The binder covers a largely hydrophobic surface of a nuclear transport factor 2 family protein, where a helix, several strands and their adjoining loops lie beside the C-terminal tail.

Target sequence: MKKQVKEQQININPENAMNTLTITKTAPPQWLLDFWKEIDDKTFGKGFDCFVEDATCRLGIAEWNGREQIRENLRAFIDTGFTAHHDVTEYWDSGPLKIFRGIVTMKPDDSTKPTVKPVMTHFFYMDEADPTKVRSWVGSVGPVQF

The starting design is a helical minibinder of 63 residues: GRERTISMLRLVADALLAKGVTDLAIIRANLKLLLSIFAGTSPEVHRITEEYFEEVRAEVERR

This is the structural model for those sequences.
């Protein structure tokens, strides 16, 4: 038997013709899982086609402009002496905004250093002209306490 | 504190340089991402990152 999380919405102003923003908790979509798997596997391929060419990204205080900057900077970062695994544990979809959270397991290649598991929280703002693609990515990872 | 932050920045900068990454924009963004993960995003942390990046720039230019 399947359980499906019903829509959760907050709308208290019907008389003002305010549009209702519907946000739904679902399983993460496959394209999102494919994107993170490419980062974890260090392949950095077609999973990045989920971004428009001039997409922007801010992760903490890091800023990137353009899909290729996003790809190249993440490639450089992930290859600095650790392995990563991104587990998307919650996913919420409102159409133009997708919110997801999870855990990043970061295991240093240096076995004398501890594995850390920062929480991640990400916002994908979809493109108006092509709503299947991400226009703006804002995210946070950590901070981690030892 | 400041010493732990600089030690973490040095670790990542050394790893990038050891892999042959000398693009200063890539190095700078990676230091910012690391610090966001391990020290947070306060204005002070941002200033320390920028100060340390100038040392890395000088090192890259010497090579």

All structures and binding effects described here are computed, not measured.

Binder helix 2 supplies most of the interface, reaching from target Ile61 and Trp64 across Phe77 to Val144, while helix 1 covers target Ala76 and Thr80. Each mutant is built on, and compared with, the working design, meaning the best sequence so far. Below, residues numbered up to 46 belong to the binder and higher numbers to the target.

## Mutant 1: Ala29Ser

Ala29, in helix 2, rests against target Trp64. With Ala29Ser, predicted binding goes up. Serine keeps the packing and adds a hydrogen bond to Trp64, a likely source of the gain for little added bulk. Binder Arg4 also gains a hydrogen bond to the backbone of target Phe146. This becomes the working design.

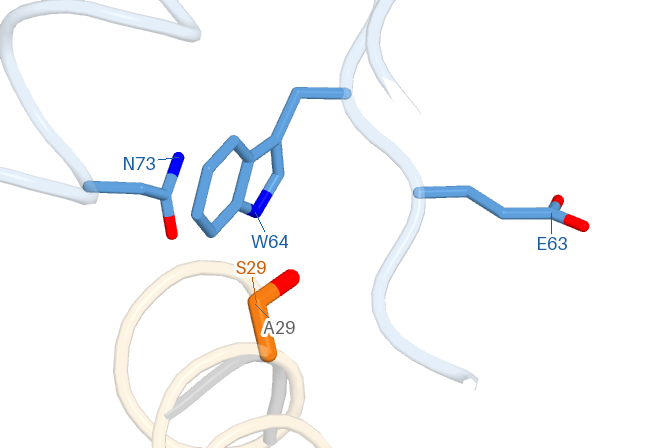
Ala29Ser near target Glu63, Trp64 and Asn73, with the old side chain gray, the new one orange and target residues blue. Each close-up shows one of several predicted models, with close polar atoms joined by dashes; some don't hold up in repeat predictions, and the text doesn't count them.

## Mutant 2: Leu16Gln and Leu33Ile

Leu16 in helix 1 touches target Ala76 and Thr80, and Leu33 in helix 2 touches Leu59 and Phe77. The prediction classes this pair as strongly affinity-reducing. No reliable bound arrangement emerges, and the pair is dropped. Added polarity at 16 or altered branching at 33 could each spoil hydrophobic packing.

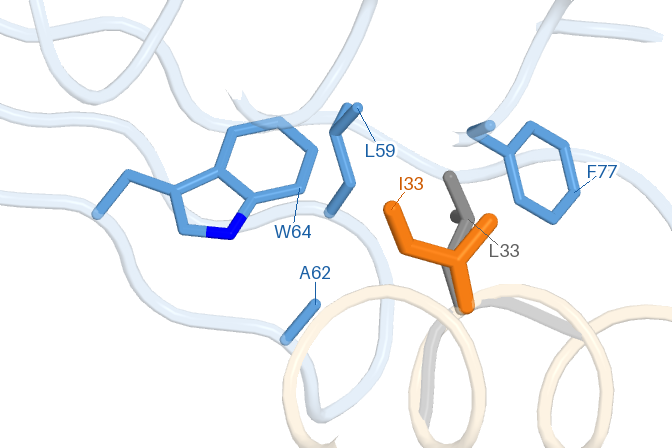
Leu33Ile, overlaid on the earlier design's pose, with target Leu59, Ala62, Trp64 and Phe77.

## Mutant 3: Ser29Phe and Phe38Ile

Ser29 hydrogen-bonds to target Trp64, while Phe38, farther along helix 2, meets Met106, Val116 and Val144. When both replacements are applied, binding is expected to weaken greatly. The binder cannot be placed with confidence, and neither is kept. Crowding at 29 or lost aromatic surface at 38 may be responsible.

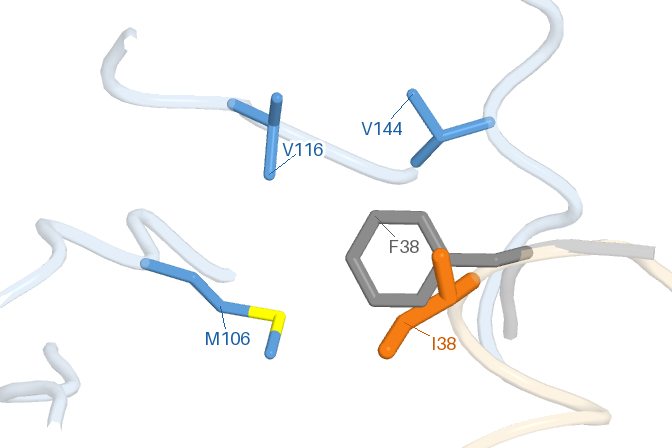
Phe38Ile, overlaid on the earlier design's pose, with target Met106, Val116 and Val144.

## Mutant 4: Arg4Glu

Arg4, in helix 1, hydrogen-bonds to the backbone of Phe146, the target's last residue. With Arg4Glu, predicted binding goes down sharply. No convincing complex forms, so arginine stays. Glutamate cannot donate that bond and may be repelled by the terminal carboxylate.

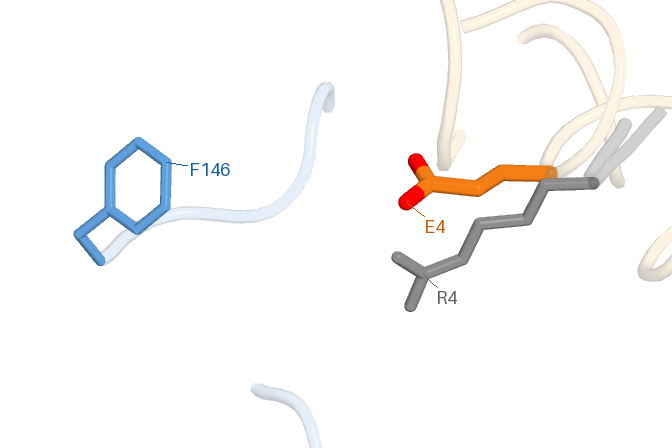
Arg4Glu beside target Phe146.

## Mutant 5: Val12Gln

Val12, in helix 1, lies against target Thr80. The mutant is computed to be strongly affinity-enhancing. Glutamine preserves the contact and adds a hydrogen bond to Thr80, suggesting that its longer, polar side chain suits this partner better.

Nearby, binder Lys19 trades a backbone hydrogen bond with target Asp79 for a salt bridge, Asn30 shifts its hydrogen bond from the backbone of Phe77 to that of Ala76, and Leu34 reaches Phe77. The replacement is carried forward.

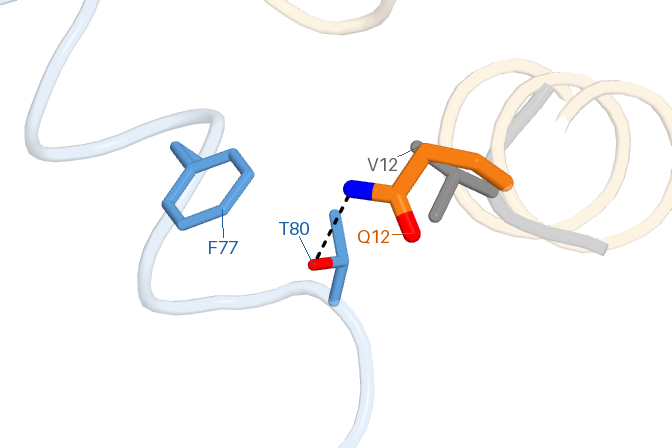
Val12Gln with target Phe77 and Thr80.

## Mutant 6: Ser36Tyr and Thr41Leu

Ser36 in helix 2 hydrogen-bonds to the backbone of target Ile61, and Thr41 in the following loop touches Gly60 and Ile61. When both are replaced, the modelled association weakens greatly. Tyrosine meets Leu59 and Gly60 and bonds to Ser140, but Leu41 only grazes Ile61. Binder Lys32 loses Ala62 and His46 loses Ile61, suggesting displacement from this loop. The pair is discarded.

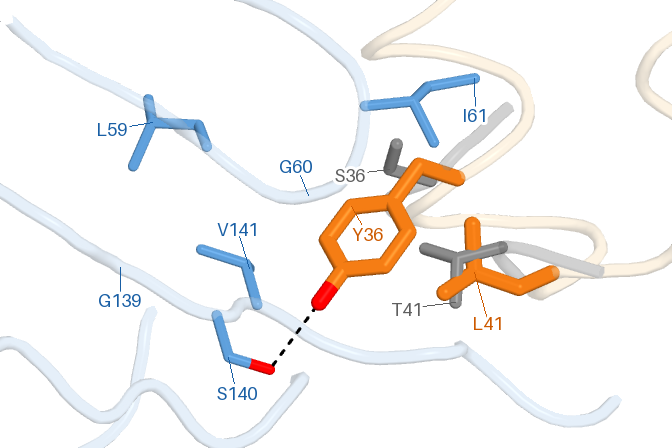
Ser36Tyr and Thr41Leu with target Leu59 to Ile61 and Gly139 to Val141.

## Mutant 7: Ser36Tyr

Here Ser36, the partner of the target Ile61 backbone, changes alone. Predicted binding goes down steeply, so tyrosine is sufficient for a large loss. It touches Leu59, Gly60 and Val141 and bonds to Ser140, yet Lys32 loses Ala62 and Thr41 loses Gly60. The ring probably makes room at its neighbors' expense. Serine stays.

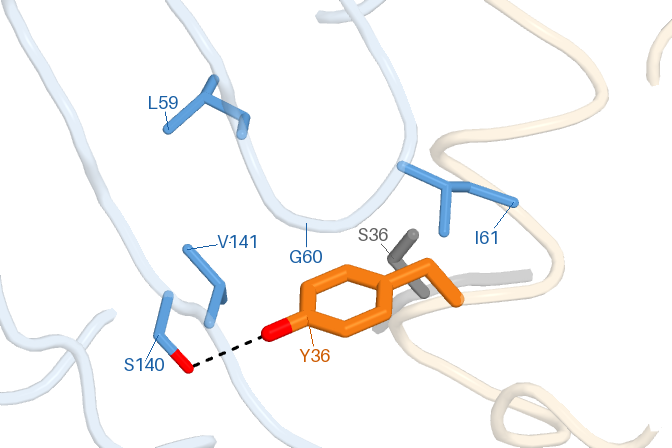
Ser36Tyr among target Leu59, Gly60, Ile61, Ser140 and Val141.

## Mutant 8: Leu16Ala

Leu16 spans target Ala76 and Thr80. Its replacement is predicted to be strongly affinity-reducing. Alanine makes no lasting contact, and Asn30 loses its bond to Ala76. New contacts by Gln12, Lys19 and Asn30 apparently cannot make up for the missing hydrophobic bulk, and leucine is retained.

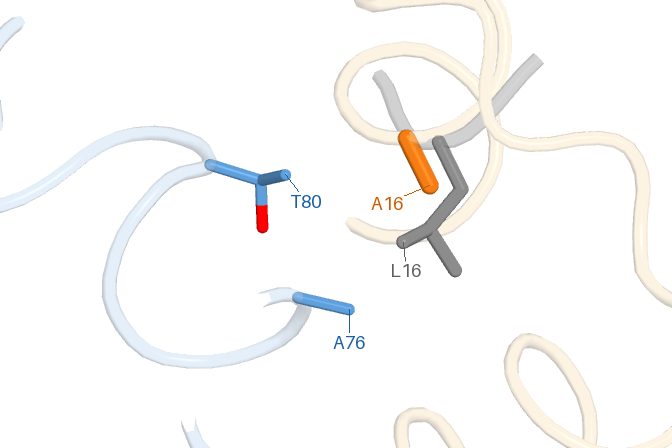
Leu16Ala opposite target Ala76 and Thr80.

## Mutant 9: Asn30Trp

Asn30, in helix 2, bonds to the target Ala76 backbone and leans on Phe77. When Asn30Trp is applied, binding is expected to weaken severely. With no dependable complex to inspect, the likeliest inference is that the indole ring is too large for the site. The working design is unchanged.

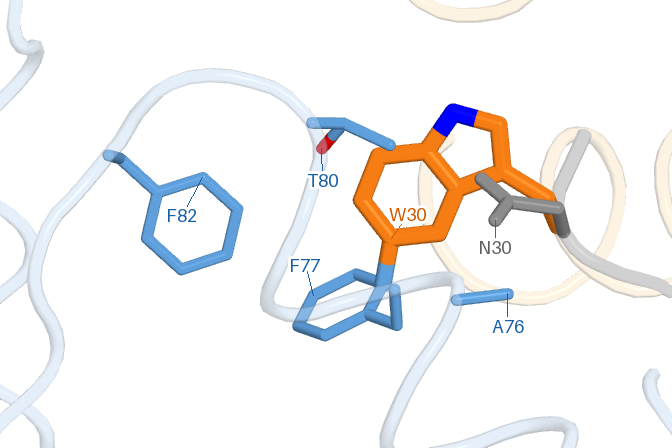
Asn30Trp with target Ala76, Phe77, Thr80 and Phe82.

## Mutant 10: Lys32Leu and Leu35Ile

In helix 2, Lys32 contacts target Ile61 and Ala62, whereas Leu35 has no consistent partner. With this pair, predicted binding goes up. Leu32 covers the same two residues, and Ile35 brushes Ile61. An uncharged side chain may suit this nonpolar patch better, although the two effects cannot be separated. Both enter the working design.

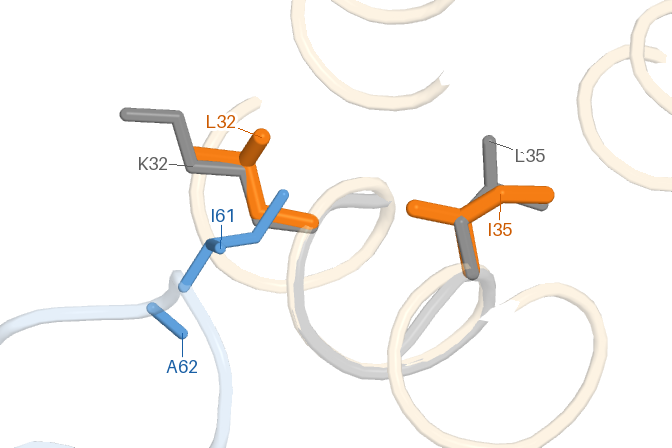
Lys32Leu and Leu35Ile beside target Ile61 and Ala62.

## Mutant 11: Leu11Glu and His46Val

Leu11 in helix 1 scarcely reaches target Lys113, and His46 in helix 3 rests on Ile61. The prediction classes the pair as affinity-enhancing. Glu11 forms a salt bridge with Lys113, while Val46 only skims Ile61. Ala15 gains Thr80, though Phe38 loses Val116 and Thr41 loses Gly60. Charge pairing is a plausible explanation, but neither replacement is tested alone. Both are carried forward.

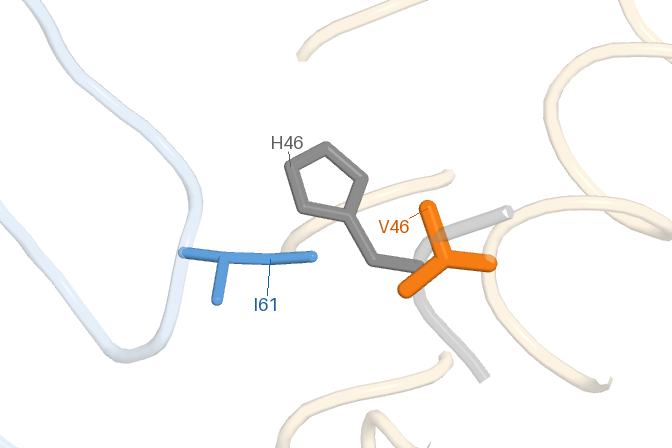
His46Val beside target Ile61.

## Mutant 12: Asn30Ser

Asn30 still holds the target Ala76 backbone and touches Phe77. When Asn30Ser is applied, binding is expected to persist almost unchanged. Serine lacks the hydrogen bond and hardly meets Phe77. Taken with the tryptophan result, this suggests that fitting the space matters more here than making the bond. Asparagine is kept.

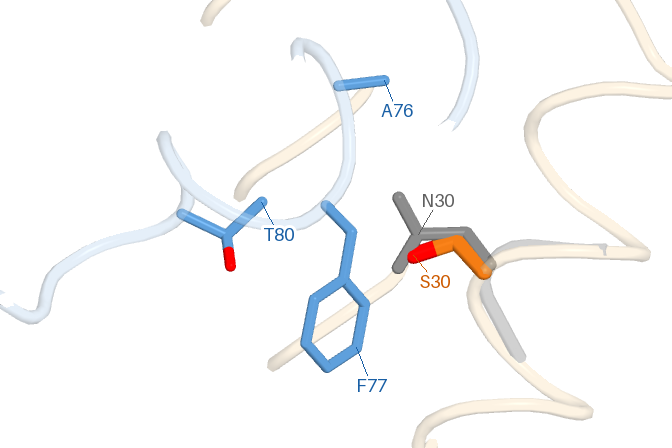
Asn30Ser near target Ala76, Phe77 and Thr80.

## Mutant 13: Leu16Ala

Leu16, still against target Ala76 and Thr80, is now shortened in the updated working design. Predicted binding goes down. Alanine just reaches Thr80, and Asn30 again loses its bond to Ala76. A loss in both backgrounds argues that leucine's reach matters, and it stays.

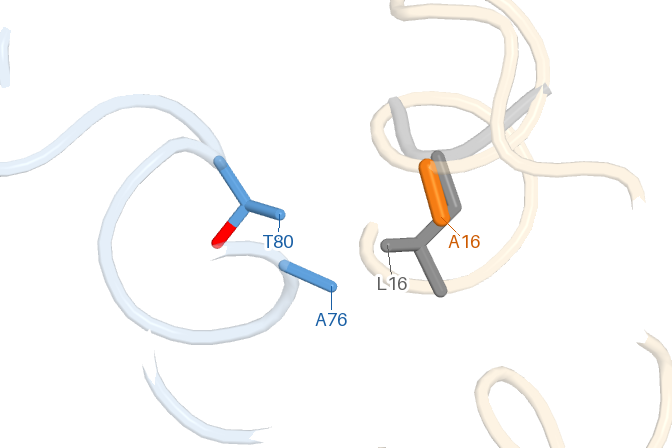
Leu16Ala with target Ala76 and Thr80.

## Mutant 14: Leu33Lys

Leu33 sits among target Leu59, Trp64 and Phe77. This mutant is computed to be strongly affinity-reducing. Lysine keeps both aromatic contacts but loses Leu59, and it probably pays a penalty for bringing a charge into nonpolar surroundings. It is rejected.

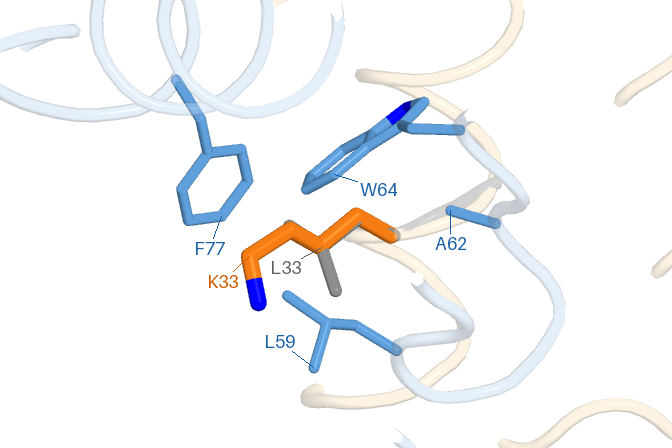
Leu33Lys among target Leu59, Ala62, Trp64 and Phe77.

## Mutant 15: Leu33Ser

The same leucine, bridging target Leu59, Trp64 and Phe77, now becomes small and polar. When Leu33Ser is applied, modelled binding weakens greatly. Serine retains only Phe77, and Ala15 loses Thr80. Avoiding a charge is thus not enough, and the pocket seems to need filling. Leucine remains.

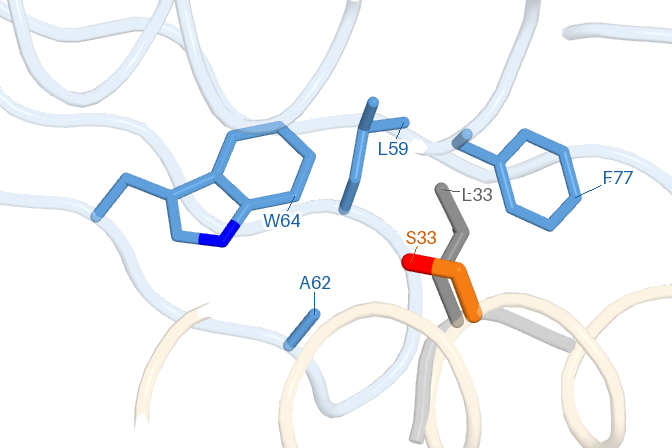
Leu33Ser among target Leu59, Ala62, Trp64 and Phe77.

## Mutant 16: Leu32Tyr

Leu32 lies over target Ile61 and Ala62. With Leu32Tyr, predicted binding stays about where it is. Tyrosine covers the same pair, while Phe38 regains Val116 and Leu33 loses Trp64. The site appears open enough to accept a ring without benefiting from it, and the replacement is not adopted.

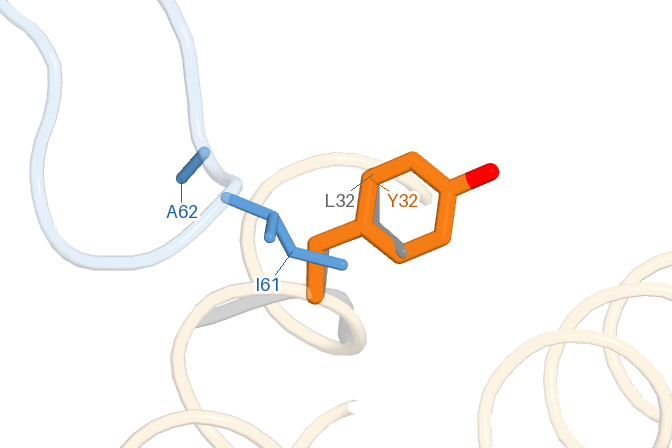
Leu32Tyr beside target Ile61 and Ala62.

## Mutant 17: Ala15Thr and Ile35Tyr

Ala15 in helix 1 contacts target Thr80, and Ile35 lightly touches Ile61. The prediction classes the pair as strongly affinity-reducing. Thr15 keeps Thr80, but Tyr35 finds no stable partner. Although Ile37 gains Met106 and Pro118, Leu32 loses Ala62, Leu33 loses Trp64 and Ser36 loses its hydrogen bond. Helix 2 may have shifted in response to either replacement. Neither is kept.

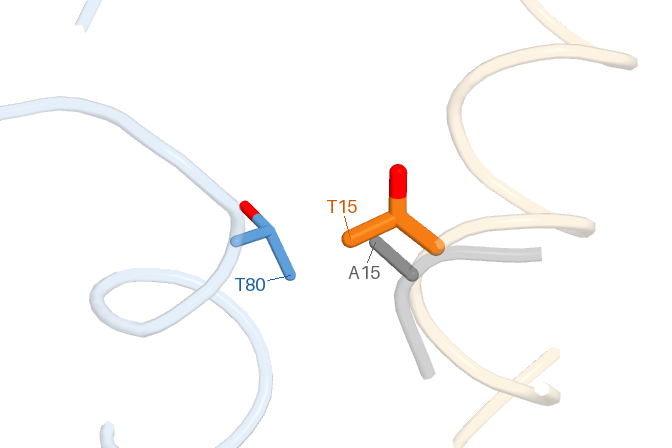
Ala15Thr beside target Thr80.

## Mutant 18: Leu32Gln and Ser36Phe

Leu32 covers target Ile61 and Ala62, and Ser36 bonds to the Ile61 backbone. When both are replaced, binding is expected to weaken. Gln32 keeps the same partners, while Phe36 exchanges the bond for contact with Leu59, Gly60 and Ser140. The resemblance to Ser36Tyr suggests crowding, though glutamine may contribute. The pair is dropped.

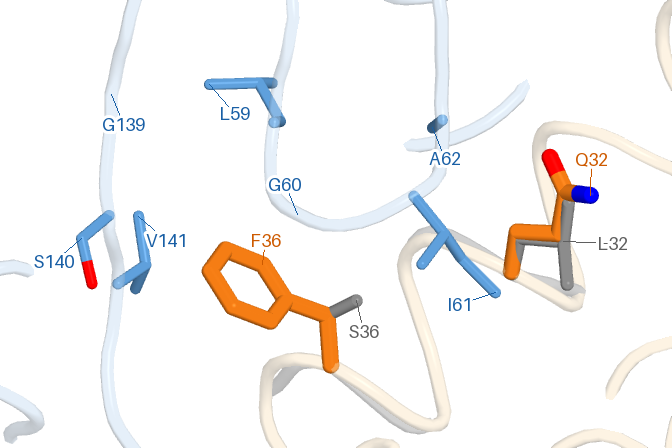
Leu32Gln and Ser36Phe with target Leu59 to Ala62 and Gly139 to Val141.

## Mutant 19: Leu34Lys and Ser36Thr

Leu34, in helix 2, touches target Phe77, and Ser36 again starts bonded to the Ile61 backbone. With this pair, predicted binding holds roughly steady. Lys34 only grazes Phe77, and Thr36 sits against Gly60 without the hydrogen bond. The aromatic replacements at 36 therefore probably suffer more from their size than from losing that bond. The working design stands.

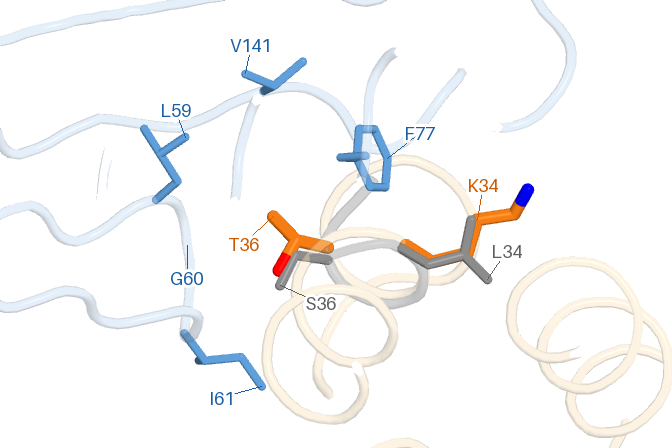
Leu34Lys and Ser36Thr with target Leu59, Gly60, Ile61, Phe77 and Val141.

## What the target asks of a binder

The best design is mutant 11, which carries Leu11Glu, Val12Gln, Ala29Ser, Lys32Leu, Leu35Ile and His46Val. It is predicted to bind far better than the start, through a confidently modelled interface.

Final sequence: GRERTISMLREQADALLAKGVTDLAIIRSNLLLLISIFAGTSPEVVRITEEYFEEVRAEVERR

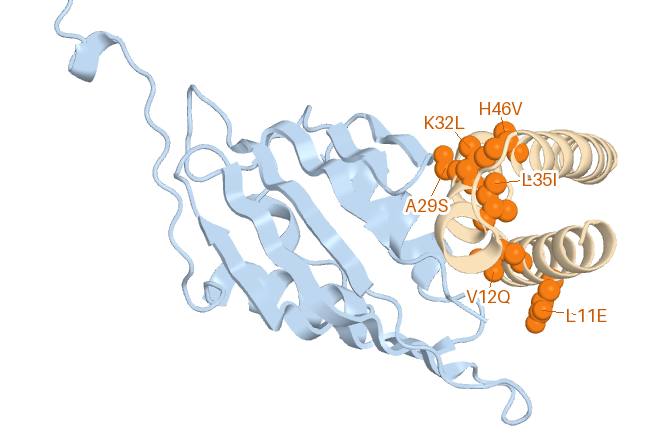
The final complex, with the target pale blue, the binder pale orange and side chains that differ from the start as orange spheres.

The predictions favor a hydrophobic center, with Leu33 filling the space among target Leu59, Trp64 and Phe77, and Leu16 covering Ala76 and Thr80. Binder Ile37 and Phe38 extend this surface toward Val144, though neither is tested alone. Around the center, they favor polar side chains with a partner in reach: Gln12 for target Thr80 and Ser29 for Trp64. Glu11 opposite Lys113 and Leu32 over Ile61 are favored only as members of pairs, and position 32 also accepts tyrosine.

The predictions disfavor shortening Leu16, placing a charged or small polar residue at 33, and reversing the charge at 4, even though Arg4 makes no steady contact in the final model. At 30 and 36 they favor compact side chains over aromatic rings, even where a ring would touch more of the target.